# A helical minibinder against a cyanobacterial TPR protein

The starting design was a 63-residue minibinder that laid two helices against a tetratricopeptide TPR_2 repeat protein from Cyanobacteriota, or possibly one domain of it.

Target sequence: MDLNPANVRAWINQGVTFREMGLYDLAVENFDIAGIIGNSLHERIYAERGRAYHLRGDWNCAVADYQNALELLALQPNLINYQQKVQSWLDELLDPSKNFLD

Starting binder: MSDQFERVYDSIAEQIYDLLRDPSVSPEVKRLLRRFYERLTEYKERMRRRSGERRRRRRRRRR

Structure prediction before any mutation:
Amino acid sequence: MDLNPANVRAWINQGVTFREMGLYDLAVENFDIAGIIGNSLHERIYAERGRAYHLRGDWNCAVADYQNALELLALQPNLINYQQKVQSWLDELLDPSKNFLD
Amino acid sequence: MSDQFERVYDSIAEQIYDLLRDPSVSPEVKRLLRRFYERLTEYKERMRRRSGERRRRRRRRRR
């Protein structure tokens, strides 16, 4: 099934809104639905779901999602600003000094 | 906070309603959308119960 890209963006945006509200479970579900209903924006779905996992404390899932997002973003040089943002999220998660001291 | 959640809830409900009526959407996806809507509604009811009942309880004052 391959729905209109506008539908995919709507589900991603709803997920981001839930994440901003601290409702990480609902955010992840929205990102999962975005990936099921469409066949586009996978780099954004991975990146944003990774951030929800990260903030929820699911660090292994967050690393996996961020790495998948960065692989797809490496093929899209027009998205360098977004790529740098996702890289900064991954760097934050992998910094052993922050993980241990906190 | 409650207003933002209500607006997102209404937006999702509208999108789910449209997708459930769309014949190109597979039955499997429709089932997942229904389950998500049920969970979302349960979360909404919990939020309403926490804030509304405590405040509404004090409304026993006739007016």
């Amino acid at each position: 099934m391959d729905l209109n890209p506008a539908n995919v963006r709507a589900w991603i945006n709803q997920g981001v809104t839930f994440r901003e509200m601290g409702l990480y479970d609902l955010a992840v579900e929205n990102f999962d639905i975005a990936g099921i209903i469409g066949n586009s924006l996978h780099e954004r779905i991975y990146a944003e779901r990774g951030r929800a996992y990260h903030l929820r404390g699911d660090w292994n899932c967050a690393v996996a999602d961020y790495q998948n997002a960065l692989e797809l973003l490496a093929l899209q040089p027009n998205l360098i600003n977004y790529q740098q943002k996702v890289q900064s999220w991954l760097d934050e998660l992998l910094d052993p000094s922050k993980n241990f001291l906190d | 906070m409650s207003d933002q959640f209500e607006r997102v809830y209404d937006s999702i409900a509208e999108q789910i309603y449209d997708l459930l009526r769309d014949p190109s959407v597979s039955p499997e996806v429709k089932r997942l959308l229904r389950r998500f809507y049920e969970r979302l509604t349960e979360y909404k009811e919990r939020m309403r119960r926490r804030s509304g009942e405590r405040r509404r309880r004090r409304r026993r004052r006739r007016r």

Along the binder's first helix, Q4, F5 and V8 covered a patch formed by target T17, F18, M21 and L23, while I12, Q15, I16 and L19 gathered around target W11. From the second helix, L33 and F36 met target W11 and I33, R39 paired with target E29, and L40 and Y43 rested on target L26. The structures and the effect of each substitution were computed, not measured.

## Trial 1: L32R

Binder L32, in the second helix, only grazed target I36. With arginine there, the design scored above the start and became the parent sequence. R32 lay against target I36 and formed salt bridges with target E29 and D32, so the gain probably came from placing a long, positive side chain beside two carboxylates.

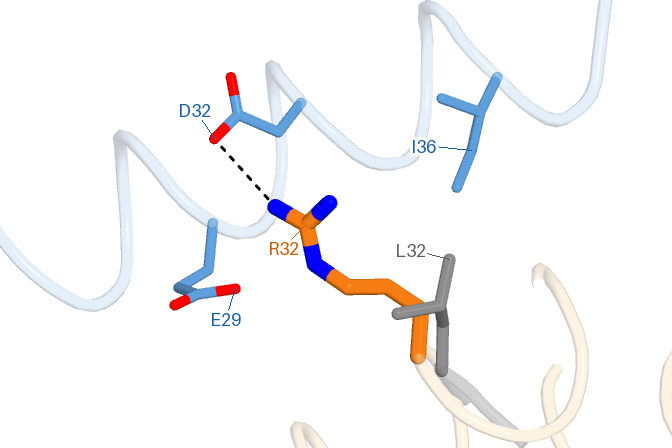
L32R beside target E29, D32 and I36, with the old side chain in gray, the new one in orange and target residues in blue. Dashes in these pictures mark polar contacts in a single prediction; the description keeps to bonds found in a majority of the models.

## Trial 2: V8H, S11A and L33Y

Binder V8 sat against target Q14, T17 and F18, S11 hydrogen-bonded to target Q14, and L33 contacted target W11 and I33. The three substitutions together scored far below the parent sequence and were dropped. No reliable arrangement of the complex emerged. Larger, more polar rings at two aliphatic positions may have crowded the interface, but the individual effects could not be separated.

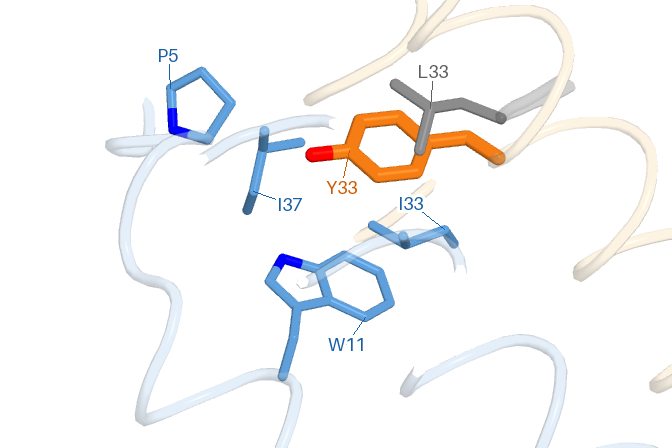
L33Y with target P5, W11, I33 and I37.

## Trial 3: I16L, L33G and R39P

Binder I16 and L33 both touched target W11, L33 also reached target I33, and R39 formed a salt bridge with target E29. This combination was computed to be strongly unfavorable and was discarded. L16 only brushed target W11, G33 hardly reached target I33, and P39 exchanged the salt bridge for contact with target L26. Lost packing could account for the result, as could putting glycine and proline, both poor helix formers, into one helix.

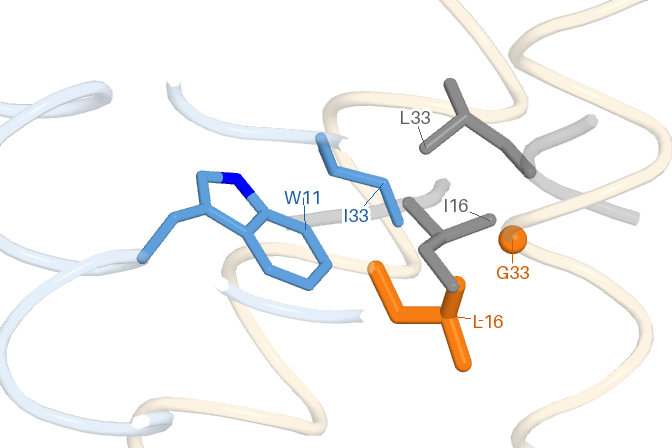
L33G and I16L with target W11 and I33.

## Trial 4: I12Y, L19N and F36H

Binder I12 lay against target W11, Q14 and F18, and F36 against target W11, E29 and I33, while L19 skimmed target L3, W11 and I37. The variant scored far below the parent sequence, which was retained. The prediction gave no dependable placement for the binder. Extra bulk at position 12 and added polarity around the target's tryptophan were both plausible causes.

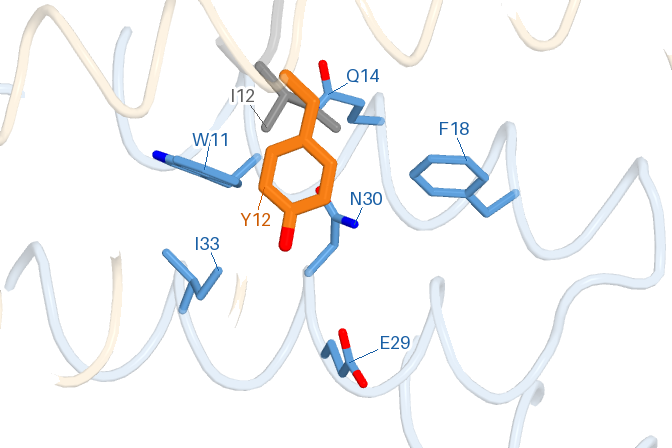
I12Y among target W11, Q14, F18, E29, N30 and I33.

## Trial 5: V8Y, R32W and F36Y

Binder V8 contacted target Q14, T17 and F18; R32 engaged target E29, D32 and I36; and F36 met target W11, E29 and I33. Computed to be strongly unfavorable, the set was not kept. Y8 gained a hydrogen bond to target T17 and Y36 one to target N30, but Y8 no longer touched target F18, and W32 retained only target I36. The new hydrogen bonds apparently could not offset the lost salt bridges, the added bulk, or both.

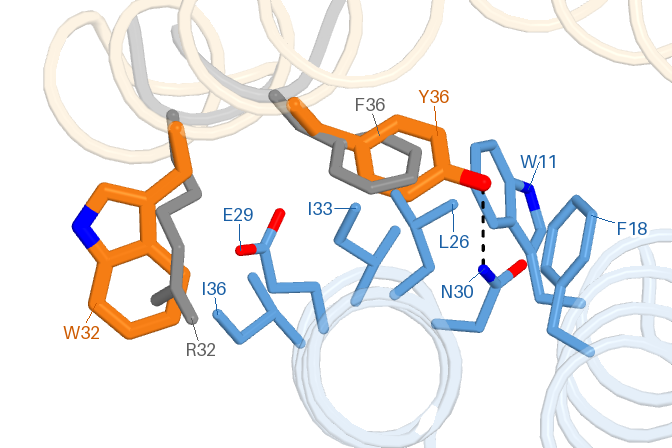
F36Y and R32W with target W11, E29, N30, I33, I36 and their neighbors.

## Trial 6: D22N, V29T and Y43Q

Binder D22, in the connecting loop, lightly touched target L3, while V29 rested on target I36 and Y43 on target L23 and L26. The variant scored above the parent sequence, and all three substitutions were carried forward. Each new residue kept its predecessor's partners, and binder F36 gained contact with target L26. A small resettling of the second helix may have helped, though the contacts did not single out any substitution.

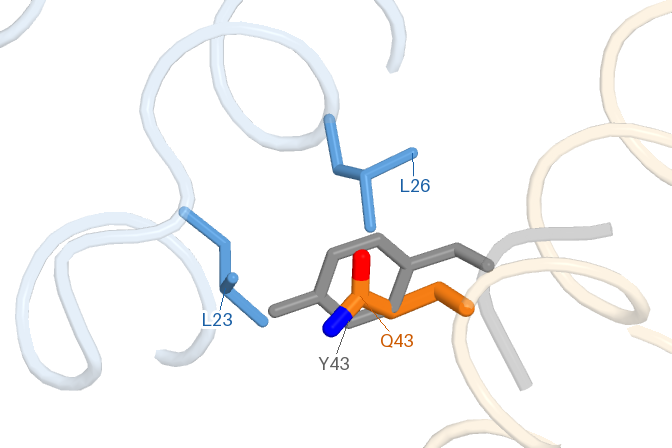
Y43Q beside target L23 and L26.

## Trial 7: L33M

Binder L33 was nestled against target W11 and I33. Methionine in its place was computed to be unfavorable, so leucine stayed. M33 reached the same two residues, but binder L19 lost its contact with target W11. Branched leucine probably fitted this space better than a longer, more flexible chain of similar hydrophobicity.

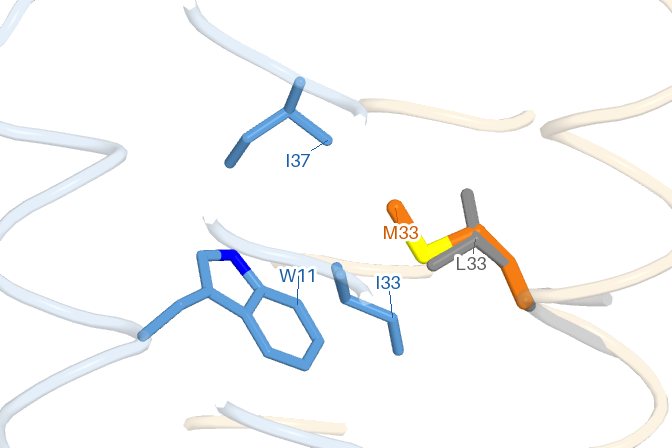
L33M with target W11, I33 and I37.

## Trial 8: I12T

Binder I12 spanned target W11, Q14 and F18. The threonine variant scored above the parent sequence and replaced it. T12 kept only target W11, while binder S11 gained packing against target Q14 and binder R32 against target I33. Binder Q15 lost its hydrogen bonds to target W11 and Q14, and T29 left target I36. These mixed changes did not clearly explain the gain, although a smaller side chain may have let the helices seat more comfortably.

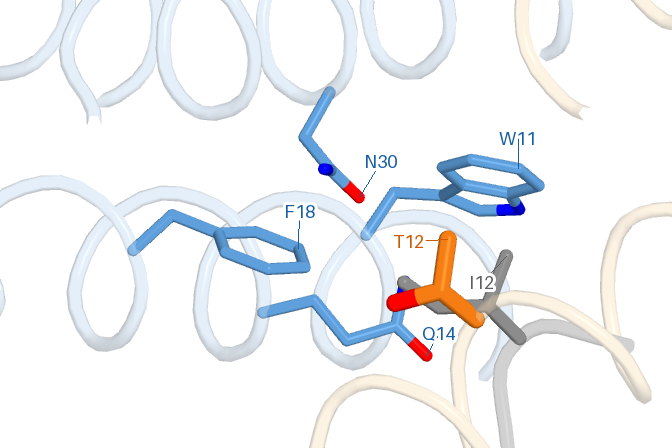
I12T with target W11, Q14, F18 and N30.

## Trial 9: L40G

By this point, binder L40 leaned on target F18. Glycine scored far below the parent sequence and was rejected. G40 made only a glancing contact with target L26, and new interactions along the first helix evidently did not compensate. Removing the leucine probably left a hydrophobic gap and also loosened the second helix.

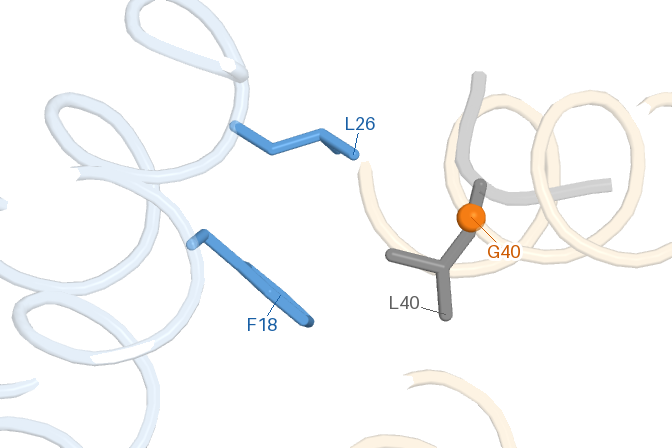
L40G beside target F18 and L26.

## Trial 10: R39K

Binder R39 was paired with the carboxylate of target E29. Lysine scored about level with the parent sequence, which kept its arginine. K39 formed the same salt bridge, suggesting that either long, positive side chain suited the site.

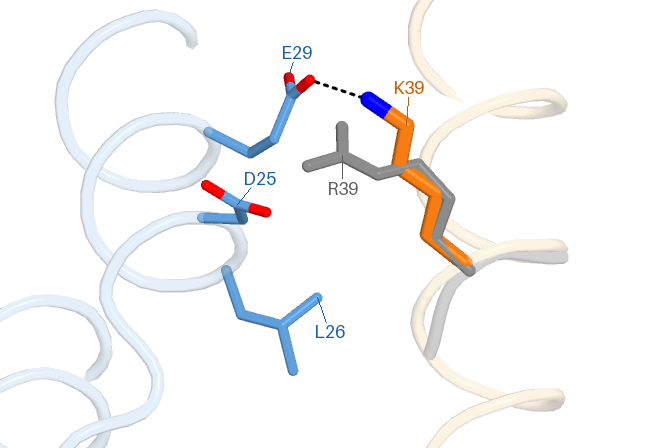
R39K with target D25, L26 and E29.

## Trial 11: I16F

Binder I16 formed part of the wall around target W11. The change to phenylalanine was computed to be unfavorable and was not adopted. Despite its size, F16 scarcely touched the tryptophan, and binder R32 lost its salt bridge to target E29 and its contact with target I33. The ring seemed to fit poorly, shifting the interface instead of stacking on the indole.

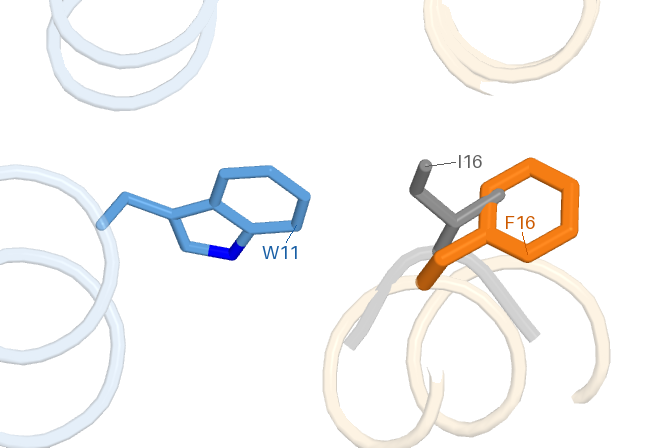
I16F next to target W11.

## Trial 12: S11L

Binder S11 lay against target Q14 and hydrogen-bonded to it. Leucine was computed to be roughly neutral, and serine remained. L11 only grazed target Q14, and the salt bridge between binder R39 and target E29 also disappeared. Neither polar interaction therefore appeared essential in this background.

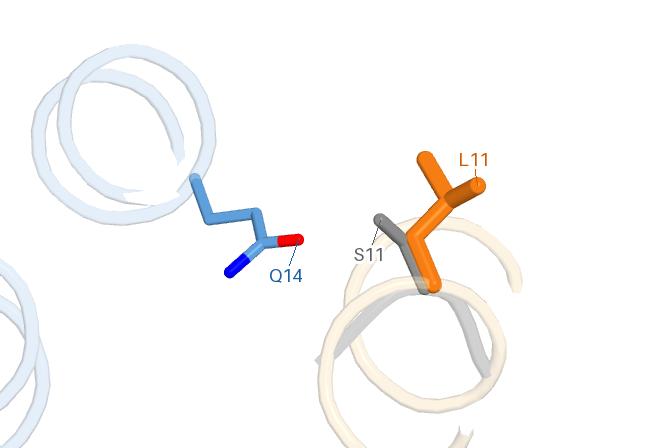
S11L next to target Q14.

## Trial 13: M1D

The binder's N-terminal M1 rested on target M21. With aspartate, the design scored about the same, leaving the parent sequence unchanged. D1 gave up most of that contact, which had probably contributed little, coming from a chain end outside the helix.

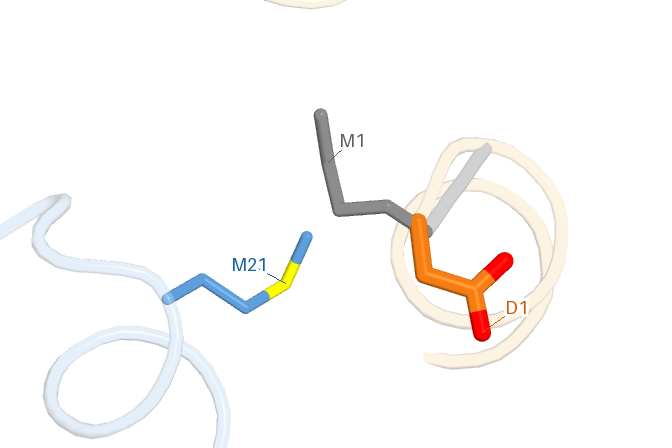
M1D next to target M21.

## Trial 14: Q15I

Binder Q15 still lay against target W11, though without its original hydrogen bonds. Isoleucine scored below the parent sequence and was set aside. I15 also contacted the tryptophan, but binder S11 lost its packing against target Q14, as did binder R32 against target I33. Other contacts formed, including a hydrogen bond from binder T12 to target Q14, so the cause was unclear; the branched side chain may have altered how the helices sat.

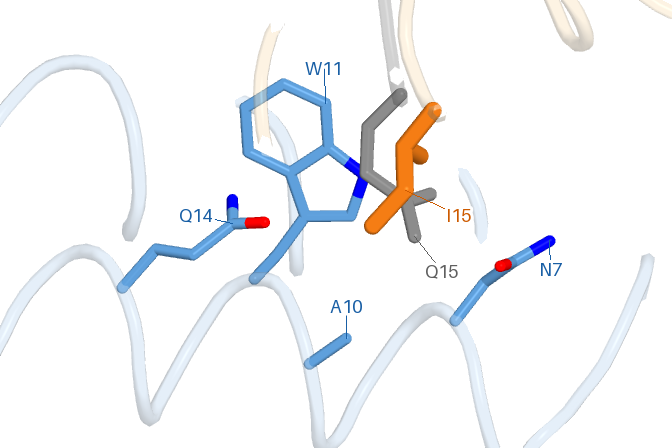
Q15I with target N7, A10, W11 and Q14.

## Trial 15: F36I

The ring of binder F36 reached target W11, L26, E29 and N30. Replacing it with isoleucine made little computed difference, and phenylalanine was retained. I36 contacted target E29 and I33, while binder R32 shifted its packing from target I36 to D32. An aromatic ring was apparently unnecessary when another sizable hydrophobic group took its place.

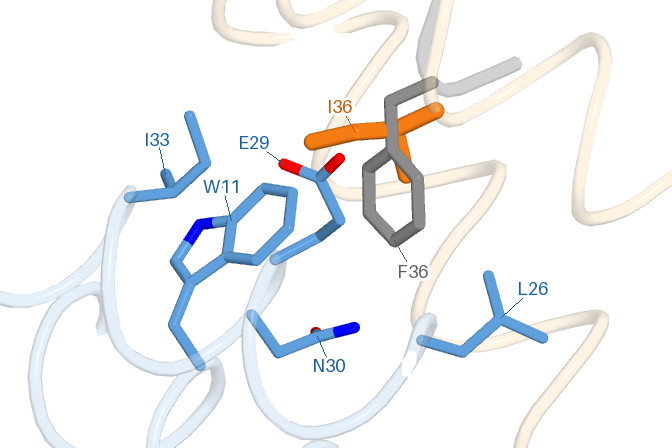
F36I among target W11, L26, E29, N30 and I33.

## Trial 16: N22D

Binder N22 made only slight contact with target L3. Restoring the original aspartate scored on a par with the parent sequence, so asparagine stayed. D22 had no consistent partner on the target. This suggested that the gain in trial 6 owed more to V29T, Y43Q or both than to the loop substitution.

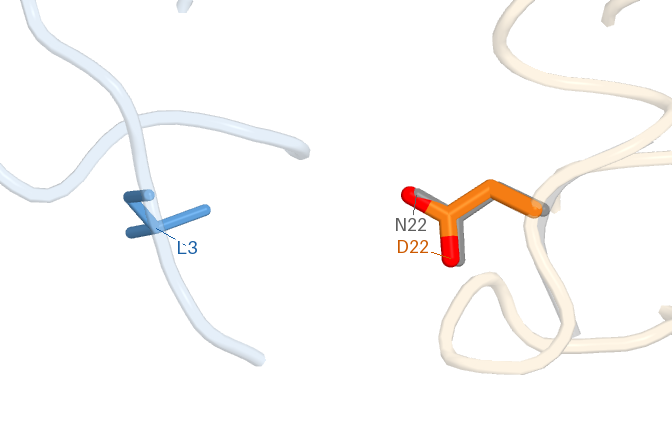
N22D near target L3.

## The final design and what the predictions favored

The best design came from trial 8 and carried I12T, D22N, V29T, L32R and Y43Q. It scored far above the start, and its interface was predicted with confidence.

Final binder: MSDQFERVYDSTAEQIYDLLRNPSVSPETKRRLRRFYERLTEQKERMRRRSGERRRRRRRRRR

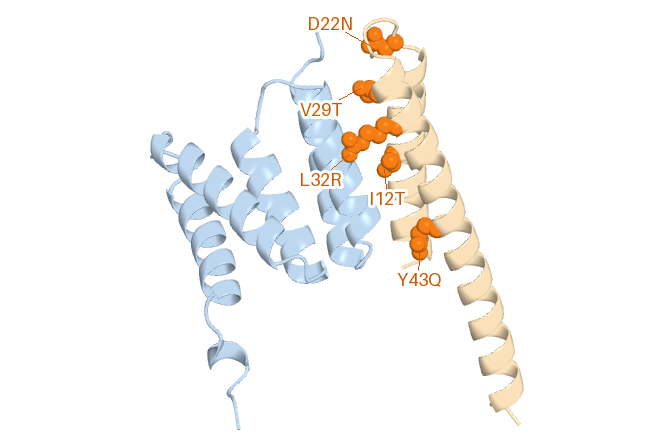
The whole final complex, with the target in pale blue, the binder in pale orange and side chains that differ from the start as orange spheres.

The predictions favored closely fitted aliphatic side chains on the target's hydrophobic face: binder I16 against target W11, L33 against target W11 and I33, and L40 against target F18. Binder F5, V8 and L19 extended that surface, although none was tested alone, and position 36 accepted phenylalanine or isoleucine. Greater hydrophobicity did not always help, since threonine at binder position 12 and glutamine at 15 were both preferred to isoleucine beside the target's tryptophan.

At the acidic edge formed by target E29 and D32, the predictions favored arginine at binder position 32, with arginine or lysine serving equally at 39. Binder positions 1, 11 and 22 tolerated the changes tried, and 29 and 43 accommodated polar residues. The changes to avoid were phenylalanine at 16, methionine at 33 and especially glycine at 40, along with combinations that put several new rings or helix-breaking residues into the contact face.